Q: What surface of the target, thioredoxin from Brachionus, does the binder cover?

A: It covers parts of two helices and the neighbouring strands, where aromatic and aliphatic side chains lie among polar amides. All structures and binding outcomes here are computed predictions, not laboratory measurements.

Q: Here is the target: MVVRKVNTINEFNSYLQNPTFKSTVVKFTAQWCGPCRIIQPYFEQLSCSYPSVQFLEVDVDHLPDIMNWAQVRAMPTFTVFKNCIKIQEMVGVDQNELHNLIRKFAF

And here is the starting minibinder: GYEKSEKAFEKAIEEFLKSGSKDPTEFLRIFARAVVEEFGGNIVVVFRVAETAEEAVKQVKEFAKRNKKYFSEKVAKKNVKRIRKVLNQ

Predicted structure:
Amino acid sequence: MVVRKVNTINEFNSYLQNPTFKSTVVKFTAQWCGPCRIIQPYFEQLSCSYPSVQFLEVDVDHLPDIMNWAQVRAMPTFTVFKNCIKIQEMVGVDQNELHNLIRKFAF
Amino acid sequence: GYEKSEKAFEKAIEEFLKSGSKDPTEFLRIFARAVVEEFGGNIVVVFRVAETAEEAVKQVKEFAKRNKKYFSEKVAKKNVKRIRKVLNQ
């Protein structure tokens, strides 16, 4: 299991500044979001398949400032960052779409 | 004060000039690193791709306004002018 739960804004910034990974995918989730729970095992499976990508999870009720900055309007949202720069996002739970998003930025 | 915000701008401008880059997104990445170095913990520091100098400047203005506890309007206005000049060389 390679998905990291973000607990603080400081952790979020530190993960995004980590030079080990060229790209980071962040899953924005909440406990009240059923679809977020349903796709979680697949997100975790992808984290094992793409070790070059950093996988993060942000609970929007615990870290609302991050959610607000990211302009998240629906759950789940998967946002790709490269060097602290937001470059692409996906809303929803389509597994093929999520796989394609992550594969695109695995290199 | 606002000495940390001045330092973050100075570090970002200096590093960007030394890099030889003309890419506005590269400036934002450098600025993000400088802000994290000076403030550490309680500011969300992310930006979007900027294809033009004006897009980068807009994001710096938005960032400063969102974080006015740490980035006064005076410091931001001064440094936005400098950033625009550097990016338009």
């Amino acid at each position: 299991m390679v998905v990291r739960k973000v607990n603080t804004i400081n952790e979020f910034n530190s993960y995004l500044q980590n030079p080990t990974f060229k790209s980071t995918v962040v899953k924005f989730t909440a406990q009240w979001c059923g679809p977020c729970r349903i796709i979680q095992p697949y997100f975790e499976q992808l984290s094992c398949s793409y070790p070059s990508v950093q996988f993060l999870e942000v609970d929007v009720d615990h870290l609302p400032d991050i959610m607000n900055w990211a302009q998240v309007r629906a759950m789940p949202t998967f946002t790709v960052f490269k060097n602290c720069i937001k470059i692409q996002e996906m809303v929803g739970v389509d597994q093929n779409e999520l796989h394609n998003l992550i594969r695109k930025f695995a290199f | 004060g606002y000495e940390k915000s001045e330092k973050a701008f100075e570090k970002a401008i200096e590093e960007f000039l030394k890099s030889g880059s003309k890419d506005p997104t590269e400036f934002l990445r450098i600025f993000a690193r400088a802000v994290v170095e000076e403030f550490g913990g309680n500011i969300v520091v992310v930006f979007r791709v900027a294809e033009t100098a004006e897009e980068a400047v807009k994001q710096v203005k938005e960032f400063a306004k969102r974080n006015k506890k740490y980035f006064s309007e005076k410091v931001a206005k001064k440094n936005v002018k400098r950033i625009r000049k550097v990016l338009n060389q």

How do they meet?

A: A binder loop supplies most of the contacts. Its V44 and V46 rest against a hydrophobic patch that includes target F12 and W69, while its backbone hydrogen-bonds to target N10, N13, W69, C84 and K86. The binder's second helix lies along target N13, Q17 and N83 to I85, and R66 in its third helix meets target W69.

Q: Is predicted binding enhanced by the R33N+R48Q variant?

A: No, it is essentially unaltered. Binder R33, in the second helix, only grazes target Q17, and loop residue R48 hardly reaches target I85 and K86. The new amides form hydrogen bonds, N33 to target Q17 and Q48 to target Q71, but binder G41 and V45 lose backbone bonds to target N10 and N13. Gains and losses may cancel. The starting design remains the current lead.

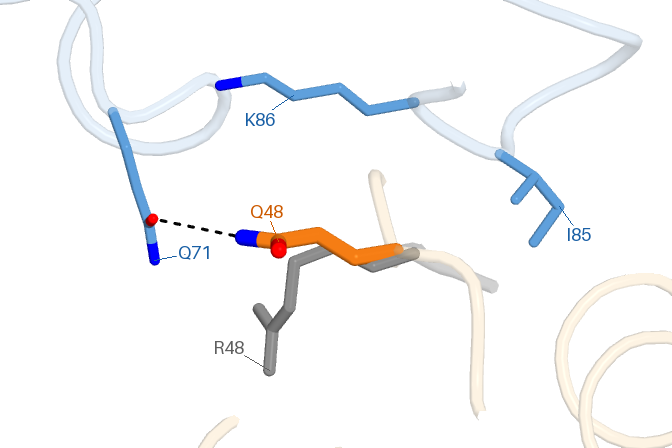
R48Q near target Q71, I85 and K86, with the old side chain gray, the new one orange and target residues blue. These views use one predicted model apiece and draw its polar contacts as dashes; the text counts only contacts that most of the models share.

Q: What happens to predicted binding when the binder carries A32T+R66W?

A: It probably deteriorates sharply. T32, in the second helix, touches target C84 as alanine does, and W66 adds target N68 to the W69 contact. Binder F47 and E62 also reach W69, and V49 bonds to the backbone of target K86. However, V45 and F47 lose backbone bonds to target N13 and C84. Either larger side chain could be displacing the loop, and neither is kept.

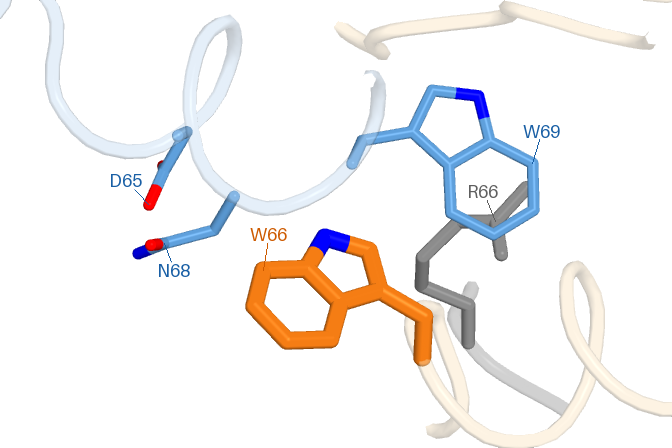
R66W with target D65, N68 and W69.

Q: Would V44I+R48L make the modelled binding worse or better?

A: Worse. Binder V44 nestles among target I9, F12, D65, I66 and W69, and isoleucine keeps all but F12. L48 settles against target K86, while V45 loses its bond to target N13. An extra carbon may fit poorly in the hydrophobic patch, though the two changes cannot be separated.

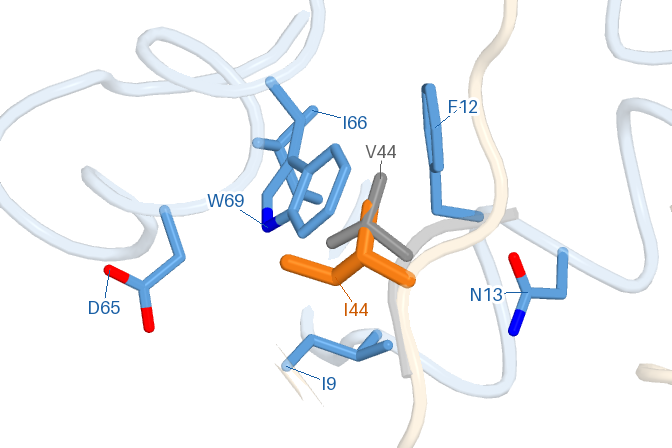
V44I among target I9, F12, N13, D65, I66 and W69.

Q: Is R29H+A32D predicted to be favourable or unfavourable for binding?

A: Strongly unfavourable. In the current lead, these second-helix residues lie against target N83 and C84 respectively. The variant has no reliable placement on the target, so its contacts are unknown. Burying aspartate's charge beside a cysteine could be costly, but shortening the arginine may matter too.

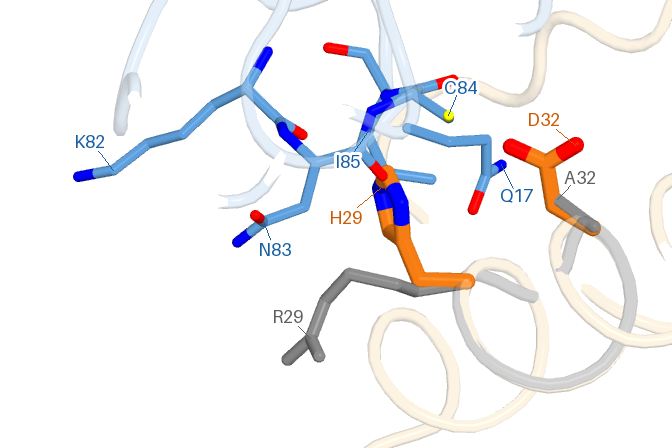
R29H+A32D laid onto the earlier design's pose, with target Q17, K82, N83, C84 and I85.

Q: Is the R48W variant's expected binding stronger or weaker?

A: Weaker. Where arginine makes only glancing contact, tryptophan spreads over target A70, Q71 and K86. Meanwhile binder V46 stops packing against target W69, and the bonds around target N10 and N13 rearrange. The bulky ring may suit this largely polar edge poorly, despite touching more of it.

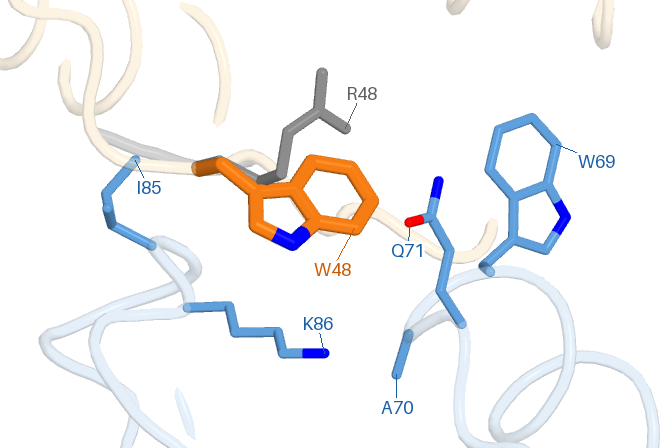
R48W with target W69, A70, Q71, I85 and K86.

Q: Is predicted binding preserved in the A32S variant?

A: Yes, essentially preserved. Serine rests on target C84 just as alanine does, so a small hydroxyl seems tolerable. The loop shifts much as it does with R48W, which suggests those shifts alone do not explain that variant's decline. The current lead keeps alanine.

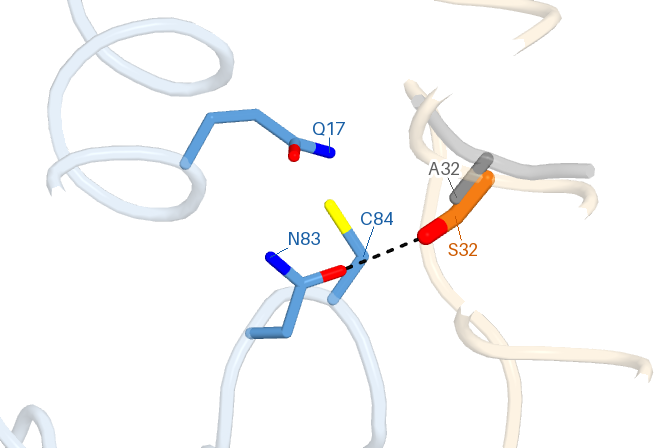
A32S beside target Q17, N83 and C84.

Q: Does the G41A variant enhance modelled binding?

A: No, it diminishes it. Binder G41 makes a backbone-to-backbone hydrogen bond with target N10, which alanine replaces with simple packing. Binder V36, V44 and V46 also lose contact with target N13, I66 and W69 respectively. Glycine can adopt backbone angles that other residues resist, and this loop may depend on that.

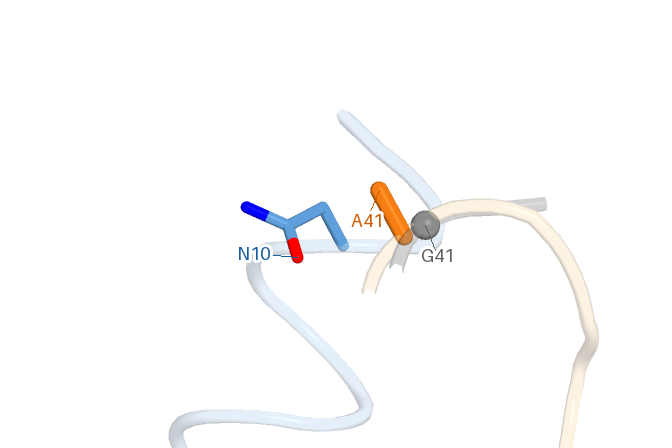
G41A next to target N10.

Q: What happens to expected binding with R66F?

A: It probably improves. Binder R66 contacts target W69, whereas phenylalanine covers both N68 and W69. Binder E62 joins in on W69, although V46 loses its packing there. A flat, uncharged ring plausibly suits the tryptophan better than a flexible, charged chain. The earlier W66 reaches the same residues, so that variant's trouble may lie in the larger ring or in A32T. R66F becomes the current lead.

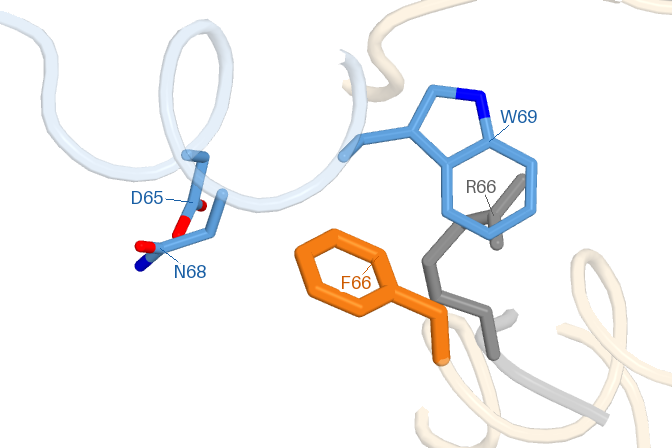
R66F with target D65, N68 and W69.

Q: Would G40A make the current lead worse or better at binding, as predicted?

A: Much worse. In this lead, the backbone of loop residue G40 hydrogen-bonds to target N13. Alanine loses that bond and merely brushes target N10. With these neighbours, the added methyl may push the loop out of position.

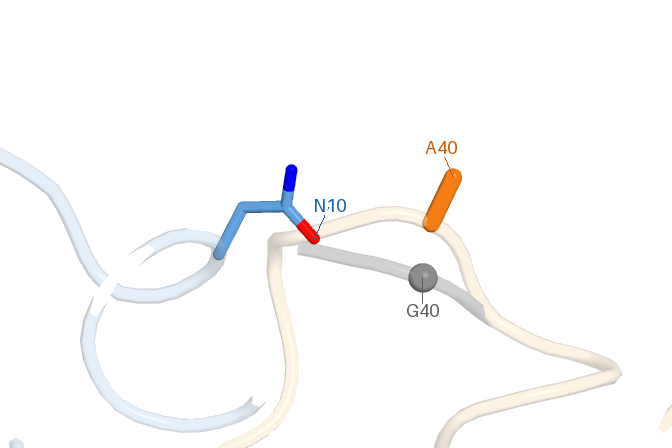
G40A near target N10.

Q: Is A32L+V46A favourable or unfavourable for computed binding?

A: Very unfavourable, and no dependable complex emerges. In the current lead, binder A32 sits against target C84, while V46 packs against target F12 and F81 and bonds to W69 through its backbone. Leucine may crowd the first spot, and alanine may leave a hydrophobic gap at the second. Either could account for the result.

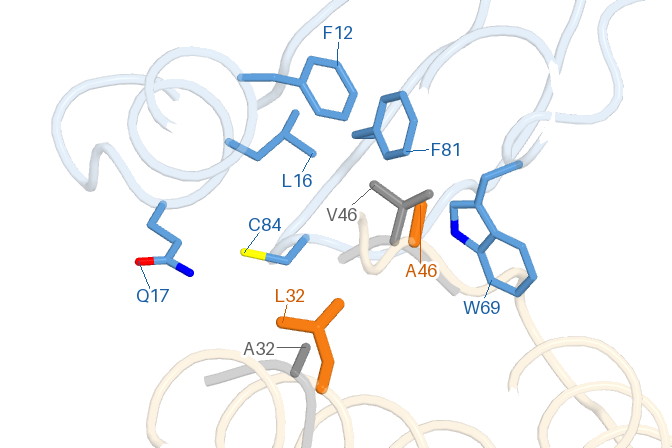
A32L+V46A with target F12, L16, Q17, W69, F81 and C84.

Q: Is the I43Q variant's predicted binding stronger or weaker?

A: Far weaker. Both residues bond to target N13 through the backbone, so the direct contact explains little. Nearby, binder V44 loses target F12 and V45 loses its bond to N13, although V46 regains packing on target W69. The branched, hydrophobic isoleucine may help hold the loop in shape.

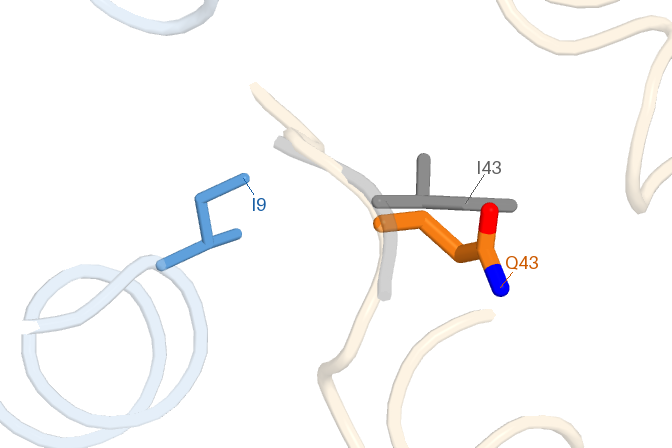
I43Q near target I9.

Q: Is modelled binding preserved in the F63M variant?

A: No, it is greatly reduced. Binder F63, in the third helix, lies against target W69, and with methionine the binder cannot be placed with confidence. A rigid aromatic ring may be needed to meet the tryptophan, to support the binder's own fold, or both.

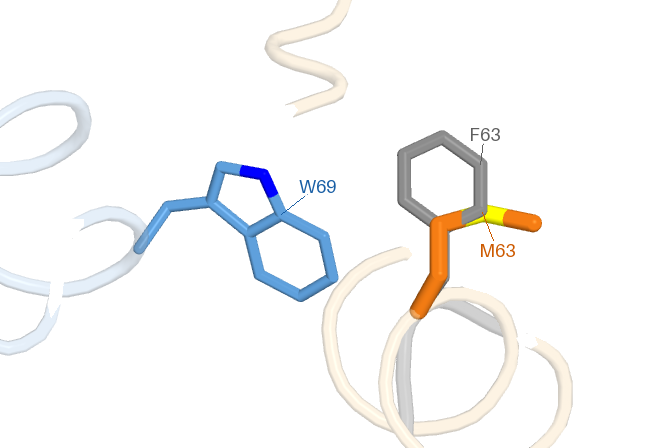
F63M beside target W69.

Q: Is expected binding enhanced by the V36I variant?

A: Yes, enhanced. In the current lead, V36 in the second helix touches target N13, and isoleucine reaches Q17 as well, a contact valine has in the starting design. The extra carbon probably fills the space along this target helix more snugly, since even polar side chains offer carbon surfaces to pack against. The current lead is now V36I+R66F.

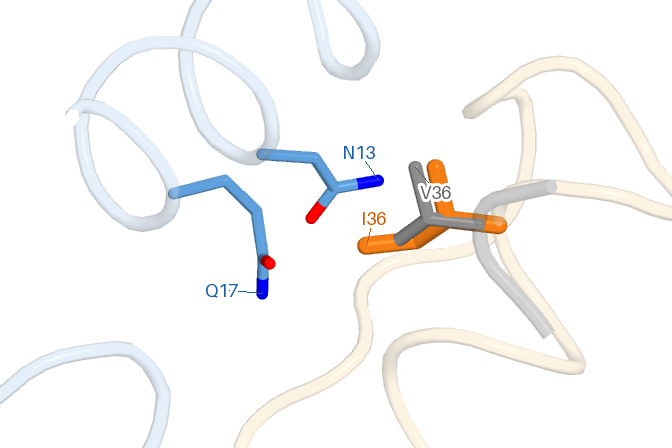
V36I against target N13 and Q17.

Q: What happens to predicted binding when the binder carries G40A+V45A?

A: It probably improves. Here binder G40 only skims target N10, whereas A40 bonds to it through the backbone. A45 keeps valine's backbone bond to target N13. Binder V46 gains target C84 as A32 loses it, and V49 gains target I85.

G40A alone fares badly on the earlier lead, so its effect appears to depend on context. The smaller residue at 45 may let the loop resettle, but I36 is also new since then, and V45A is not seen alone. Both changes join the current lead.

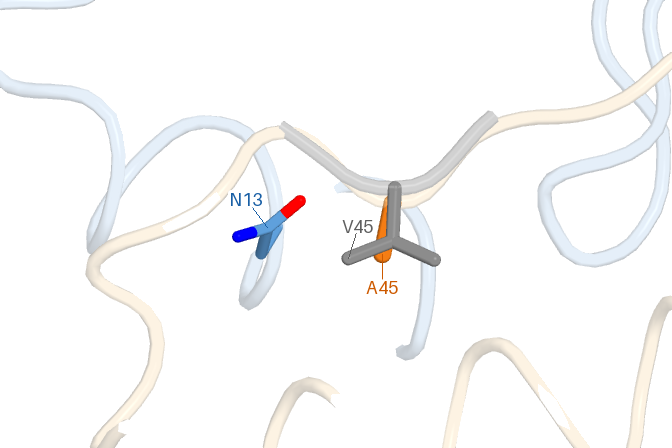
V45A next to target N13.

Q: Would A45W make the computed binding worse or better?

A: Much worse. Binder A45 holds target N13 through its backbone, and the tryptophan variant finds no convincing pose. So large a ring probably cannot be accommodated while the loop keeps that close approach.

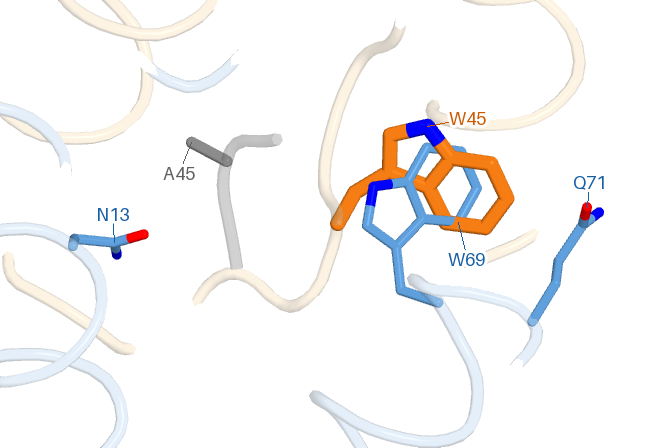
A45W laid onto the earlier design's pose, with target N13, W69 and Q71.

Q: Is Q59M+F63L favourable or unfavourable for predicted binding?

A: Highly unfavourable. In the current lead's third helix, Q59 is at the fringe of target W69 and F63 rests against it. The variant's position on the target is too uncertain to read contacts from. Losing the ring at 63 is the likelier cause, given F63M, though Q59M may contribute.

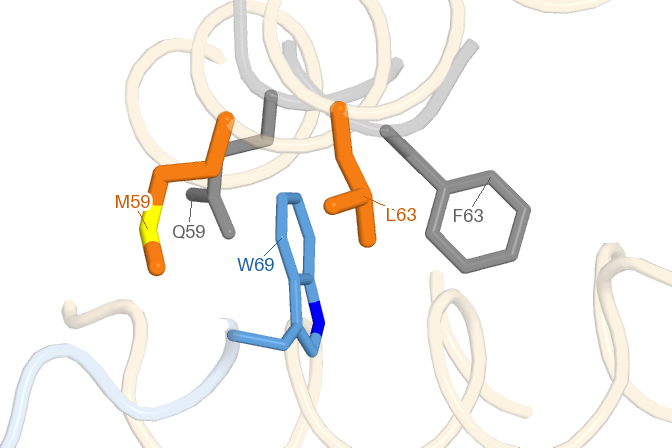
Q59M+F63L laid onto the earlier design's pose, with target W69.

Q: Which design is best overall?

A: The one carrying V36I+G40A+V45A+R66F. Its predicted binding is far better than the starting design's, and its interface is modelled with confidence.

Its sequence is: GYEKSEKAFEKAIEEFLKSGSKDPTEFLRIFARAVIEEFAGNIVAVFRVAETAEEAVKQVKEFAKFNKKYFSEKVAKKNVKRIRKVLNQ

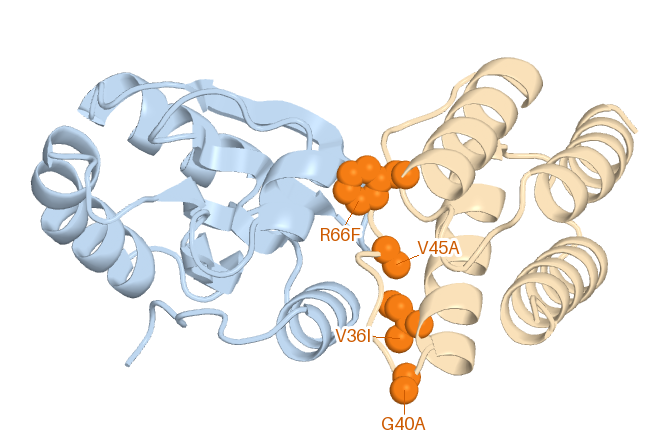
The final complex, with the target pale blue, the binder pale orange and side chains that differ from the start as orange spheres.

Q: What does this target want from a binder?

A: The predictions favor a close-fitting loop whose backbone bonds to target N10, N13, W69, C84 and K86. Binder V44 and V46 supply compact hydrophobic side chains for the patch around target F12, with F47 alongside on W69. The loop does best with glycine at 41, isoleucine at 43 and a small residue at 45. Alanine at 40 is favored only in the company of A45 and I36.

Around the loop, the predictions favor phenylalanines at binder 63 and 66 against target W69, and isoleucine at 36 against target N13 and Q17. Binder 32 appears best kept small, as alanine or serine, and the best design retains T25 and R29 against target I85 and N83.

They argue against tryptophan at binder 45 or 48, glutamine at 43, alanine at 41 and giving up the ring at 63. Added contacts alone are a poor guide, since several variants touch new target residues and are still predicted to bind less well.